# Reading an antibody interface on a Streptomyces Mtc1 family protein

Target, an Mtc1 family protein from Streptomyces: MAWTWRFETADGSETTPAVTPEEFTTQGDAESWIGEYWKELLEGGTERVKLSDDSGTELYAMSLREALDA

Starting antibody Fv: VH: QVQLVQSGAEVKKPGSSVKVSCKASGGSSKLYAISWVRQAPGQGLEYLGWIIPVFDLTKYNEKFKGRVTITADKSTSTAYMELSSLRSEDTAVYYCARDDLLYSENKKYSDYWGQGTMVTVSS VL: DVVMTQSPLSLPVTLGQPASISCRSSQSLLDDYGGYPLYWFQQRPGQSPRRLIYKASYRDSGVPDRFSGSGSGTDFTLKISRVEAEDVGVYYCMQSYYFPSTFGQGTKLEIK

Structure prediction before any mutation:
């Protein structure tokens, strides 16, 4: 049972992240991981991240670029 | 359902500092921004800055020339705004507001505002 | 800073009639994704602001469909198709494309 990130370019195409994630047991741990590595991910070409729960259901997405303009 | 509760009203002397708290309750995600906005009596709204706690990232309106400091305590879901070297023109209601950074197929675009904190700066 | 100019600043309206509020920015608000980070807020007497419209034209959750936003570039409009008594308050536009975010001066809507 694992929470997972999908990493995307600006157009929604999947990309290989600059930092390889582990699988997460909780939503909070997955979100803390993004908080630790968001700069490296963005510099490495990741523009969007999508969180899925352990059943594979996508919960939400976030644009790393747009978050900076909040 | 997110609620934002701010600390109580304050009366301050010129030259002192004030620190206003904004505690969030509810919500399931750590991915949000907290903005600080003020409103002088009978006037419009003025933006102070924001924080994204999970990114440990802040940005400040340069009008305040380093007098404003925005911080957060992730363990208590509380954001803080400190304004130093207070002047009479800093008398205002100070608001925190939260914007979730997230979207989904069903798109959720709610904002949440604290009740406001009146700060009065007088001799 | 981007200057946001609202008109009118005072808007007396008869109940049930339409209302329109204009907001003009000193710079284009067109972002890199073809959208406009332009927002409309309502502040009822004695209350905190409440967002009505985000990204120029999208209604926030729970906002009645009599409110609509439109515009592009530098010129934006908030419309209320039929004004109701609870619509009394001050309306602000805000841009967030250029930091710091900046607000218009406010438009006070009153029932005449």
């Amino acid at each position: 049972m694992a929470w997972t990130w999908r990493f995307e370019t600006a157009d929604g195409s999947e990309t290989t992240p600059a930092v390889t994630p582990e699988e997460f047991t909780t939503q909070g741990d997955a979100e803390s991981w993004i908080g630790e590595y968001w700069k490296e991910l963005l510099e490495g070409g990741t523009e969007r991240v999508k969180l899925s729960d352990d059943s594979g259901t996508e919960l939400y997405a976030m644009s790393l670029r747009e978050a900076l303009d909040a | 359902q997110v609620q934002l509760v701010q600390s109580g009203a304050e009366v301050k002397k010129p030259g002192s500092s004030v620190k206003v708290s904004c505690k969030a309750s509810g919500g399931s995600s750590k991915l949000y921004a907290i903005s600080w906005v003020r409103q002088a009596p009978g006037q419009g709204l003025e933006y102070l800055g924001w924080i994204i706690p999970v990114f440990d990232l802040t940005k400040y309106n340069e009008k305040f020339k380093g007098r404003v400091t925005i911080t957060a305590d992730k363990s208590t879901s509380t954001a803080y705004m400190e304004l130093s070297s207070l002047r009479s023109e800093d008398t205002a209601v100070y608001y925190c507001a939260r914007d979730d950074l997230l979207y989904s197929e069903n798109k959720k675009y709610s904002d949440y505002w604290g009740q406001g904190t009146m700060v009065t700066v007088s001799s | 800073d981007v200057v946001m100019t609202q008109s009118p600043l005072s808007l007396p309206v008869t109940l049930g009639q339409p209302a329109s509020i204009s907001c003009r920015s000193s710079q284009s608000l067109l972002d890199d994704y073809g959208g406009y980070p332009l927002y409309w807020f309502q502040q009822r007497p004695g209350q905190s602001p409440r967002r009505l419209i985000y990204k120029a034209s999208y209604r926030d959750s729970g906002v009645p469909d009599r409110f609509s936003g439109s515009g592009s570039g530098t010129d934006f409009t908030l419309k209320i198709s039929r004004v109701e008594a609870e619509d009394v308050g001050v309306y602000y536009c805000m841009q967030s494309y250029y930091f710091p975010s900046t607000f218009g001066q406010g438009t006070k809507l009153e029932i005449k």

The site spans a helix from Q27 to W38, a strand from L59 to S63 with E47 and R48 nearby, and a terminal loop from R65 to A70. At the start, CDR-H1 sits by E31, CDR-H2 reaches from W38 to the loop, and CDR-H3 lies along the strand.

Binder residues are marked HC (heavy chain) or LC (light chain), and unmarked residues are the target's. Numbering is sequential along each chain. All structures and binding effects here are computed, not measured. Each trial is compared with the parent sequence, the best design so far.

## The helix face

Trial 1. HC F55 lies against G35, W38 and M62, and HC L57 also touches W38. What happens with HC F55K and HC L57M?

Result: Predicted binding is greatly reduced, and no reliable pose emerges. A charge on this nonpolar patch is a plausible cause, though the two mutations are not separated.

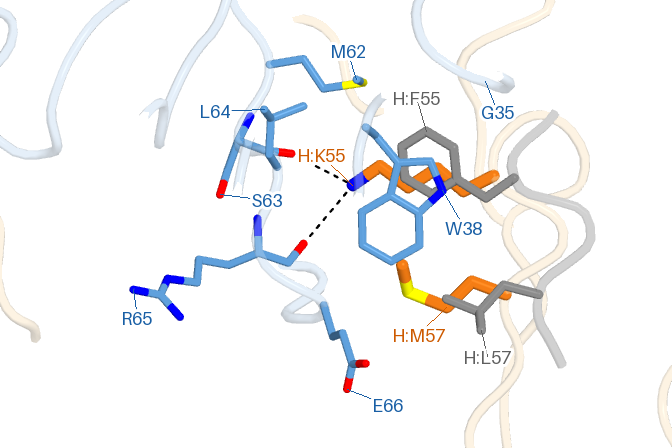
HC F55K and HC L57M near G35, W38 and M62, with old side chains gray, new ones orange and target residues blue. Each close-up shows one of several predicted models, with close polar atoms joined by dashes; the text follows the consensus of the predictions, so the two can differ.

Trial 2. HC K30 rests on G28 and E31 and hydrogen bonds to S32, the G28 backbone and, through its own backbone, E31. How does HC K30L fare?

Result: The variant is a poorer predicted binder. The pose shifts, and the leucine meets Y60 instead. The lysine's hydrogen bonds may help hold this version of the binder on the helix.

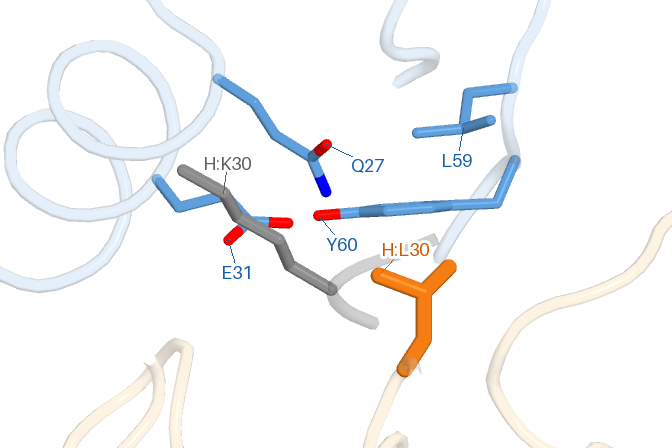
HC K30L with Q27, E31 and Y60, the old binder overlaid on the new pose.

Trial 3. HC L31 sits among E31, Y60 and M62, while HC F55 covers G35, W38 and M62. What follows from HC L31H with HC F55Y?

Result: The modelled interface deteriorates sharply, and the binder cannot be placed with confidence. Both mutations bring polar groups to largely hydrophobic contacts, so either could be responsible.

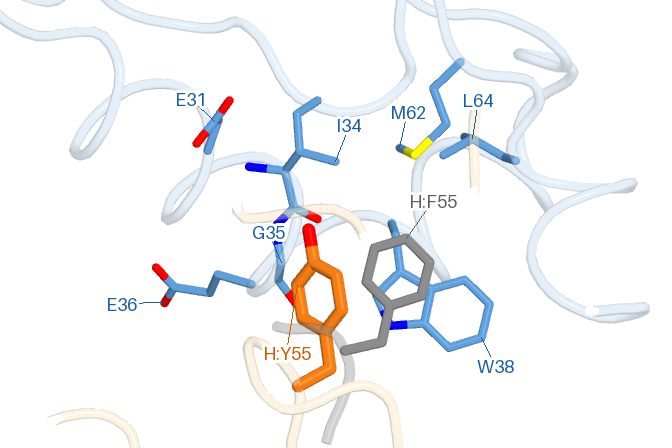
HC F55Y near I34, G35, W38 and M62, the variant overlaid on the earlier pose.

## The terminal loop and the strand

Trial 4. HC D99, in CDR-H3, has no stable contact with the target. Does HC D99R matter?

Result: Predicted binding is greatly improved, and the mutation joins the parent sequence. The arginine hydrogen bonds to the A67 backbone, HC Y47 reaches A70, and HC F55 trades M62 for L68. A long, positive side chain probably suits a loop carrying E66 and D69 better than another acid does.

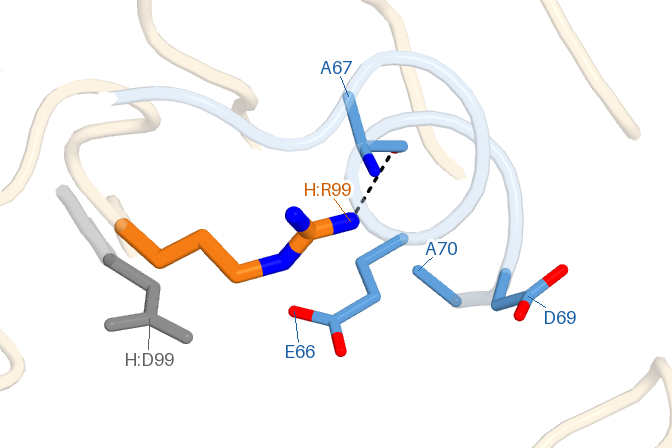
HC D99R beside E66, A67, D69 and A70.

Trial 5. HC F55 now touches I34, G35, W38 and L68, and HC L101 rests on M62 and A67. What do HC F55Y and HC L101P do together?

Result: They are expected to hurt badly, and no dependable pose is found. Proline may distort CDR-H3, and the tyrosine hydroxyl may be hard to bury.

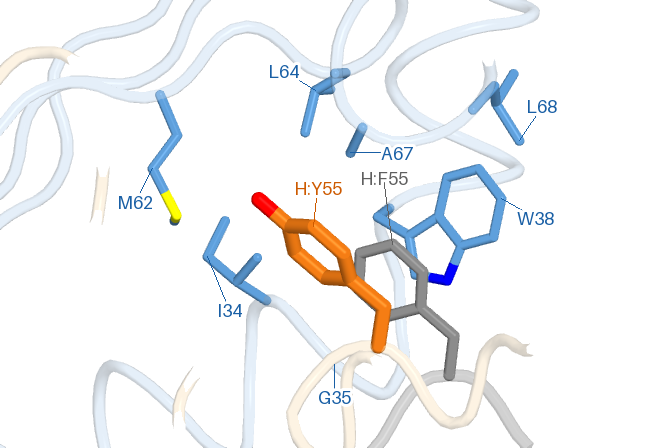
HC F55Y among I34, G35, W38 and L68.

Trial 6. HC L102 contacts E31, Y60 and M62, while LC S101 only grazes A70. What would you expect of HC L102G with LC S101K?

Result: The modelled interface improves, and both mutations are carried forward. The lysine hydrogen bonds to the A70 backbone. The glycine makes little contact, but HC L31 gains Y60 and HC Y103 gains A61 and M62, while some packing on L68 and A70 is lost. Room for neighbours to settle, positive charge near the acidic loop, or both could explain the gain.

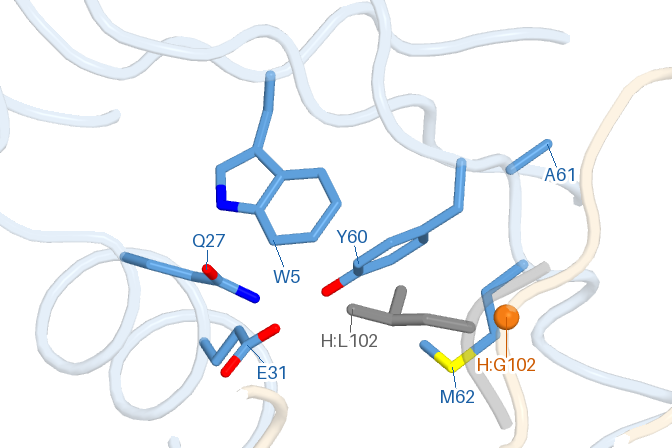
HC L102G near E31, Y60, A61 and M62.

## Around E31 and A70

Trial 7. HC K30 still engages G28, E31 and S32. What does HC K30L do in the present parent sequence?

Result: Predicted binding is about unchanged, and the lysine stays. Leucine keeps the packing on G28 and E31 and the backbone hydrogen bond to E31. The mutations adopted since trial 2 may steady the pose enough to make the lysine's other bonds dispensable.

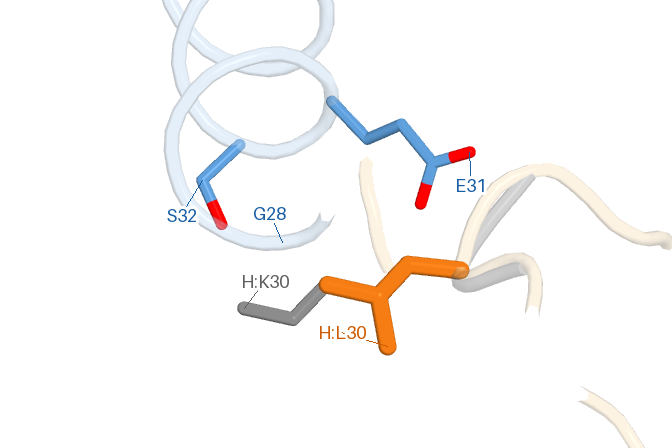
HC K30L beside G28, E31 and S32.

Trial 8. HC L31 touches E31, Y60 and M62, HC W50 touches A70, and HC L57 touches W38. What comes of HC L31Y, HC W50L and HC L57M?

Result: This is a much poorer predicted binder. The tyrosine hydrogen bonds to Q27 and E31 but leaves M62, and the other two new residues reach L68. The pose shifts, and E31 loses its hydrogen bonds to HC S29 and the HC K30 backbone. The new contacts apparently cannot repay that rearrangement.

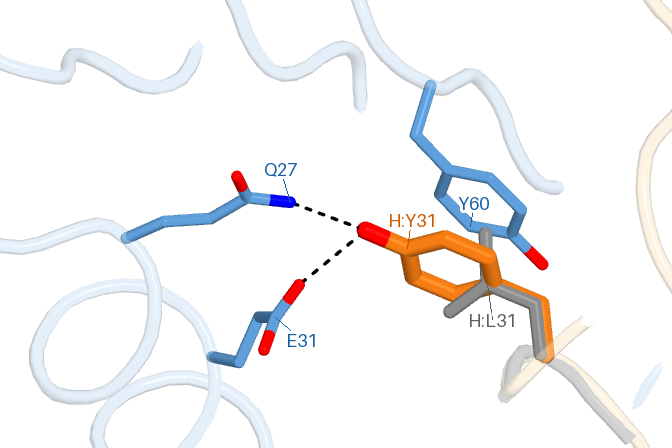
HC L31Y with Q27, E31 and Y60, the old binder overlaid on the new pose.

Trial 9. The HC S28 backbone hydrogen bonds to Q27, HC E105 has no lasting contact, and LC K101 bonds to the A70 backbone. Where do HC S28T, HC E105P and LC K101H lead?

Result: The modelled interface holds level, and none is adopted. Threonine keeps the bond to Q27, and histidine bonds to the backbones of D69 and A70, so the replacements seem to do similar jobs.

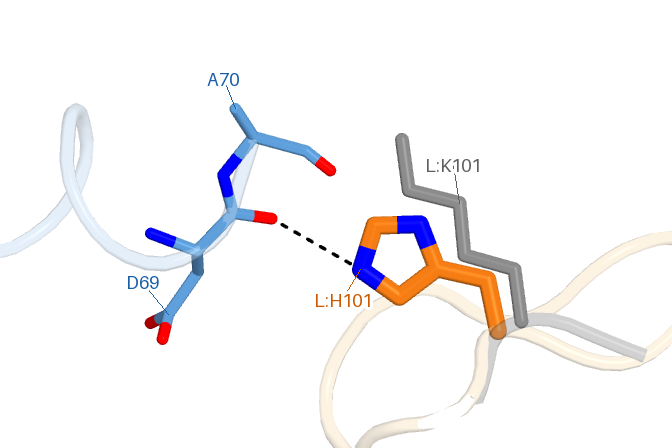
LC K101H beside D69 and A70.

## Along A61 and M62

Trial 10. HC L101 spans M62 and A67, and HC S104 just brushes L59. How do HC L101I and HC S104R compare?

Result: Predicted binding is strongly reduced, even though the arginine forms a salt bridge with E58 and lies against L59 and Y60. Isoleucine keeps M62 but loses A67. Its branch near the backbone may fit poorly, although the arginine could share the blame.

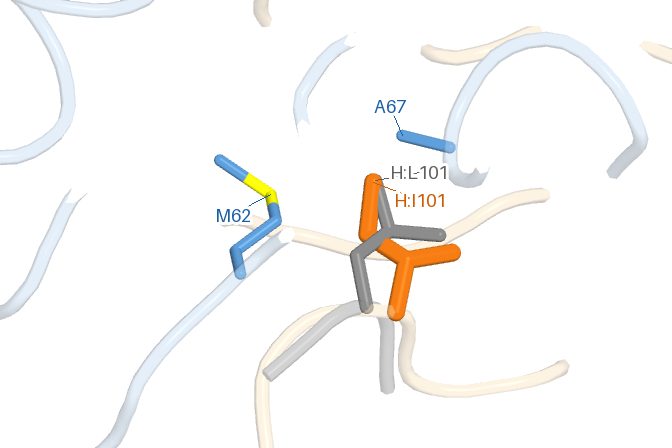
HC L101I with M62 and A67.

Trial 11. What if that same leucine on M62 and A67 changes alone, as HC L101W?

Result: The modelled interface deteriorates severely. Tryptophan holds only M62, and HC Y103 loses both its packing and its backbone pairing with A61. The bulky ring probably pushes CDR-H3 off the strand.

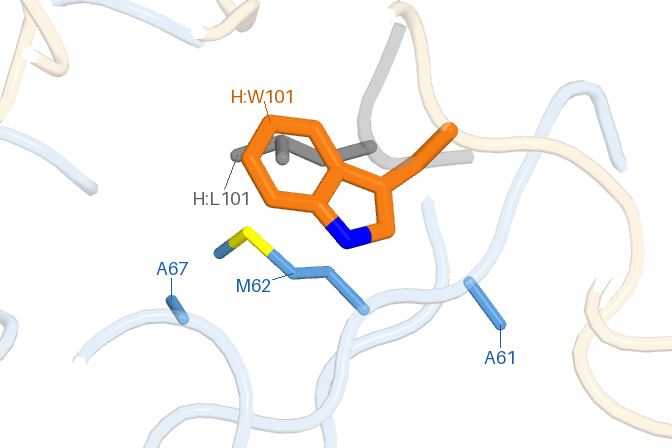
HC L101W with A61, M62 and A67, the old binder overlaid on the new pose.

Trial 12. HC S29 hydrogen bonds to E31. HC Y103 pairs backbone to backbone with A61 and leans on A61 and M62. What is the effect of HC S29Y with HC Y103M?

Result: The pair is expected to hurt. The new tyrosine touches E31 and Y60 without the serine's hydrogen bond, and methionine keeps only the backbone pairing. Either the lost bond or the lost ring packing could account for it.

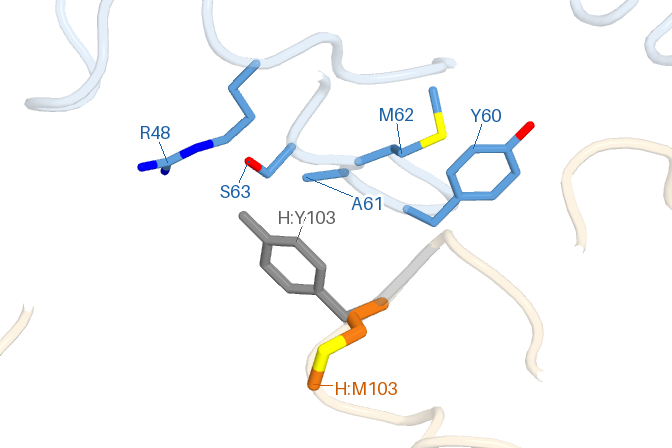
HC Y103M near R48, A61 and M62.

## Across helix and strand

Trial 13. HC F55 covers G35 and W38, and HC L57 flanks W38. What about HC F55L with HC L57E?

Result: Predicted binding is essentially unchanged, so the parent sequence stands. Both new residues touch W38, and the glutamate forms a salt bridge with K39. That bridge may offset the loss of G35 packing and of the bond from LC K101 to A70.

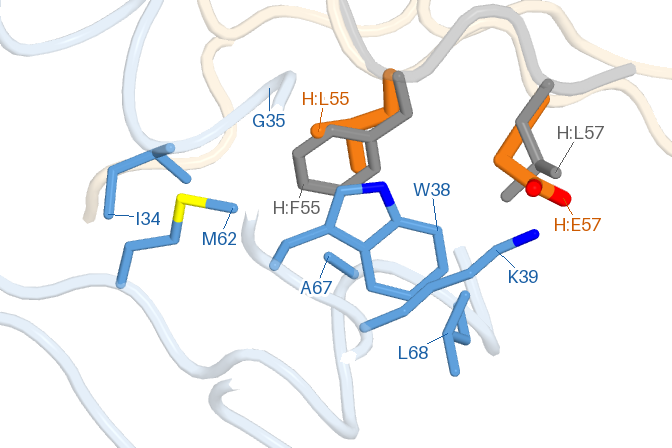
HC F55L and HC L57E near G35, W38 and K39.

Trial 14. HC V54 sits on G35, beside HC F55 on G35 and W38. How does the interface respond to HC V54A and HC F55W?

Result: The variant is a far poorer predicted binder. Alanine hardly reaches G35, while tryptophan touches I34, G35, W38, M62 and A67. The contacts alone do not explain the drop, though the larger ring may crowd the site.

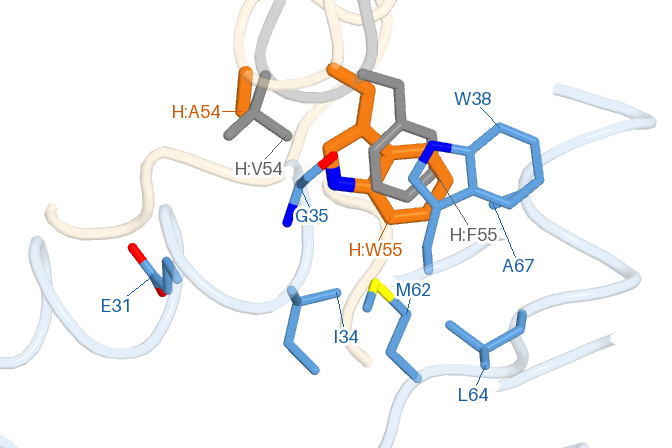
HC F55W and HC V54A among I34, G35, W38, M62 and A67.

Trial 15. HC S28 bonds to Q27, HC S29 bonds to E31, and HC Y103 lies along A61 and M62. What do HC S28N, HC S29K and HC Y103L bring?

Result: Predicted binding is much reduced. Both CDR-H1 positions lose their hydrogen bonds, the lysine turns to Y60, and leucine retains only the backbone pairing with A61. As in trial 12, the cost could lie at the helix, the strand or both.

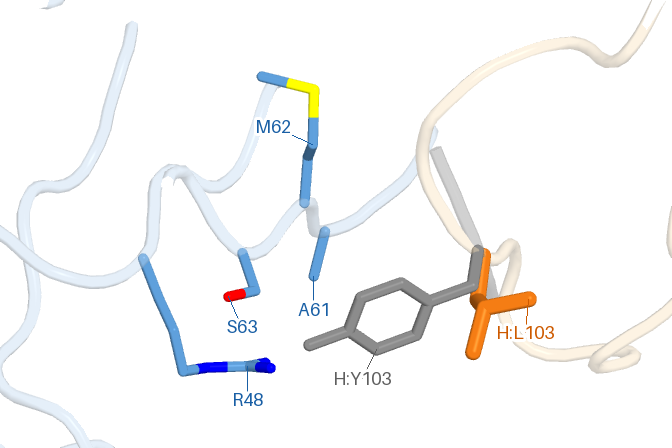
HC Y103L near R48, A61 and M62.

Trial 16. HC K30 holds G28, E31 and S32, HC D100 has no steady partner on the target, and HC G102 skims the strand. What happens with HC K30L, HC D100S and HC G102I?

Result: The modelled interface is about as good as before, and the mutations are not kept. Leucine behaves as in trial 7, serine makes no stable contact, and isoleucine meets Y60. Glycine therefore seems not to be essential at HC 102.

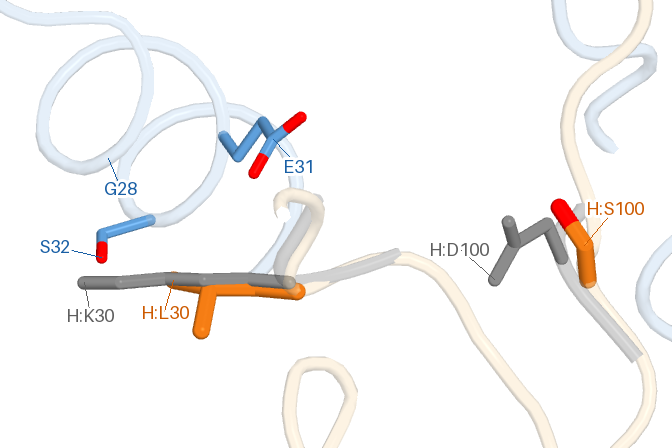
HC K30L and HC D100S, with G28, E31 and S32.

## From G35 to the terminal loop

Trial 17. HC V54 rests on G35, while LC Y98 and LC F99 make no consistent target contact. What would you predict for HC V54A, LC Y98H and LC F99S?

Result: This is a better predicted binder, and it becomes the parent sequence. Alanine only grazes G35, and the new LC residues only graze A70. Elsewhere, HC W50 leaves A70 for L68 and a hydrogen bond to D69, HC I52 gains A67, and LC K101 loses its bond to A70. Smaller side chains may let the target's loop settle differently, but no single mutation can be credited. Since HC V54A is tolerated here, tryptophan looks the likelier culprit in trial 14.

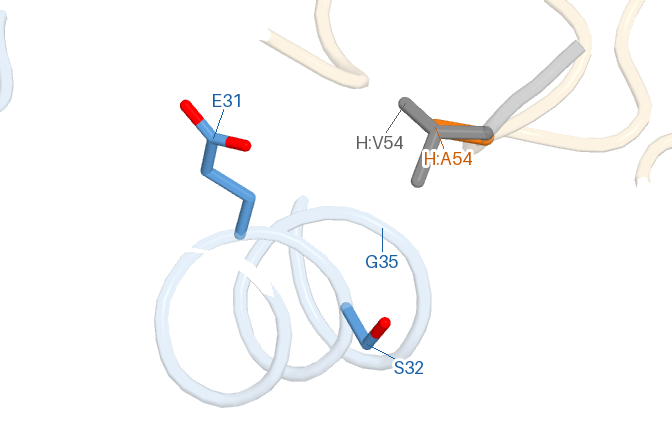
HC V54A near E31, S32 and G35.

Trial 18. HC S29 bonds to E31, and HC F55 contacts I34, G35, W38 and L68. How do HC S29I and HC F55I fare?

Result: They are expected to hurt greatly, with no trustworthy pose. An isoleucine side chain offers neither the serine's hydroxyl nor the phenylalanine's flat ring, and either loss may matter.

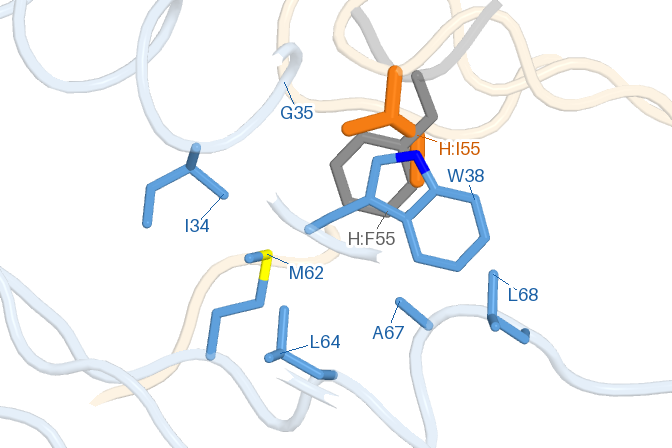
HC F55I near I34, G35, W38 and L68, the variant overlaid on the earlier pose.

## The whole interface

The best design comes from trial 17 and is a far better predicted binder than the start, with a confidently modelled interface. It carries HC V54A, HC D99R, HC L102G, LC Y98H, LC F99S and LC S101K.

Final sequence: VH: QVQLVQSGAEVKKPGSSVKVSCKASGGSSKLYAISWVRQAPGQGLEYLGWIIPAFDLTKYNEKFKGRVTITADKSTSTAYMELSSLRSEDTAVYYCARRDLGYSENKKYSDYWGQGTMVTVSS VL: DVVMTQSPLSLPVTLGQPASISCRSSQSLLDDYGGYPLYWFQQRPGQSPRRLIYKASYRDSGVPDRFSGSGSGTDFTLKISRVEAEDVGVYYCMQSYHSPKTFGQGTKLEIK

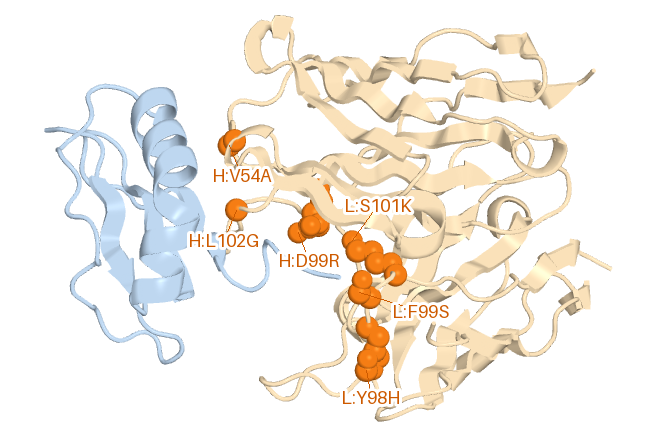
The final complex, with the target pale blue, the binder pale orange and side chains that differ from the start as orange spheres.

At the terminal loop, the predictions favor positive charge and hydrogen bond donors. HC R99, the only gain traced to a single mutation, bonds to the A67 backbone. In the final model both it and LC K101 form salt bridges with D69, LC K55 pairs with E66, and HC W50 and LC S96 also bond to D69.

On the strand, they favor a close hydrophobic fit: leucine at HC 101 across M62 and A67, leucine at HC 31 against Y60 and M62, and tyrosine at HC 103 with its backbone paired to A61. On the helix, they favor serine at HC 29 for E31 and phenylalanine at HC 55 over G35 and W38, although leucine is tolerated there alongside HC L57E. Most of these preferences rest on combined mutations. HC 30 and HC 102 appear more forgiving in the later designs.

The predictions argue against tryptophan at HC 101 and, less directly, against proline or isoleucine there. They also disfavor variants with polar, oversized or beta-branched residues at HC 55, polar rings at HC 31, or bulky replacements at HC 29, even where these add contacts.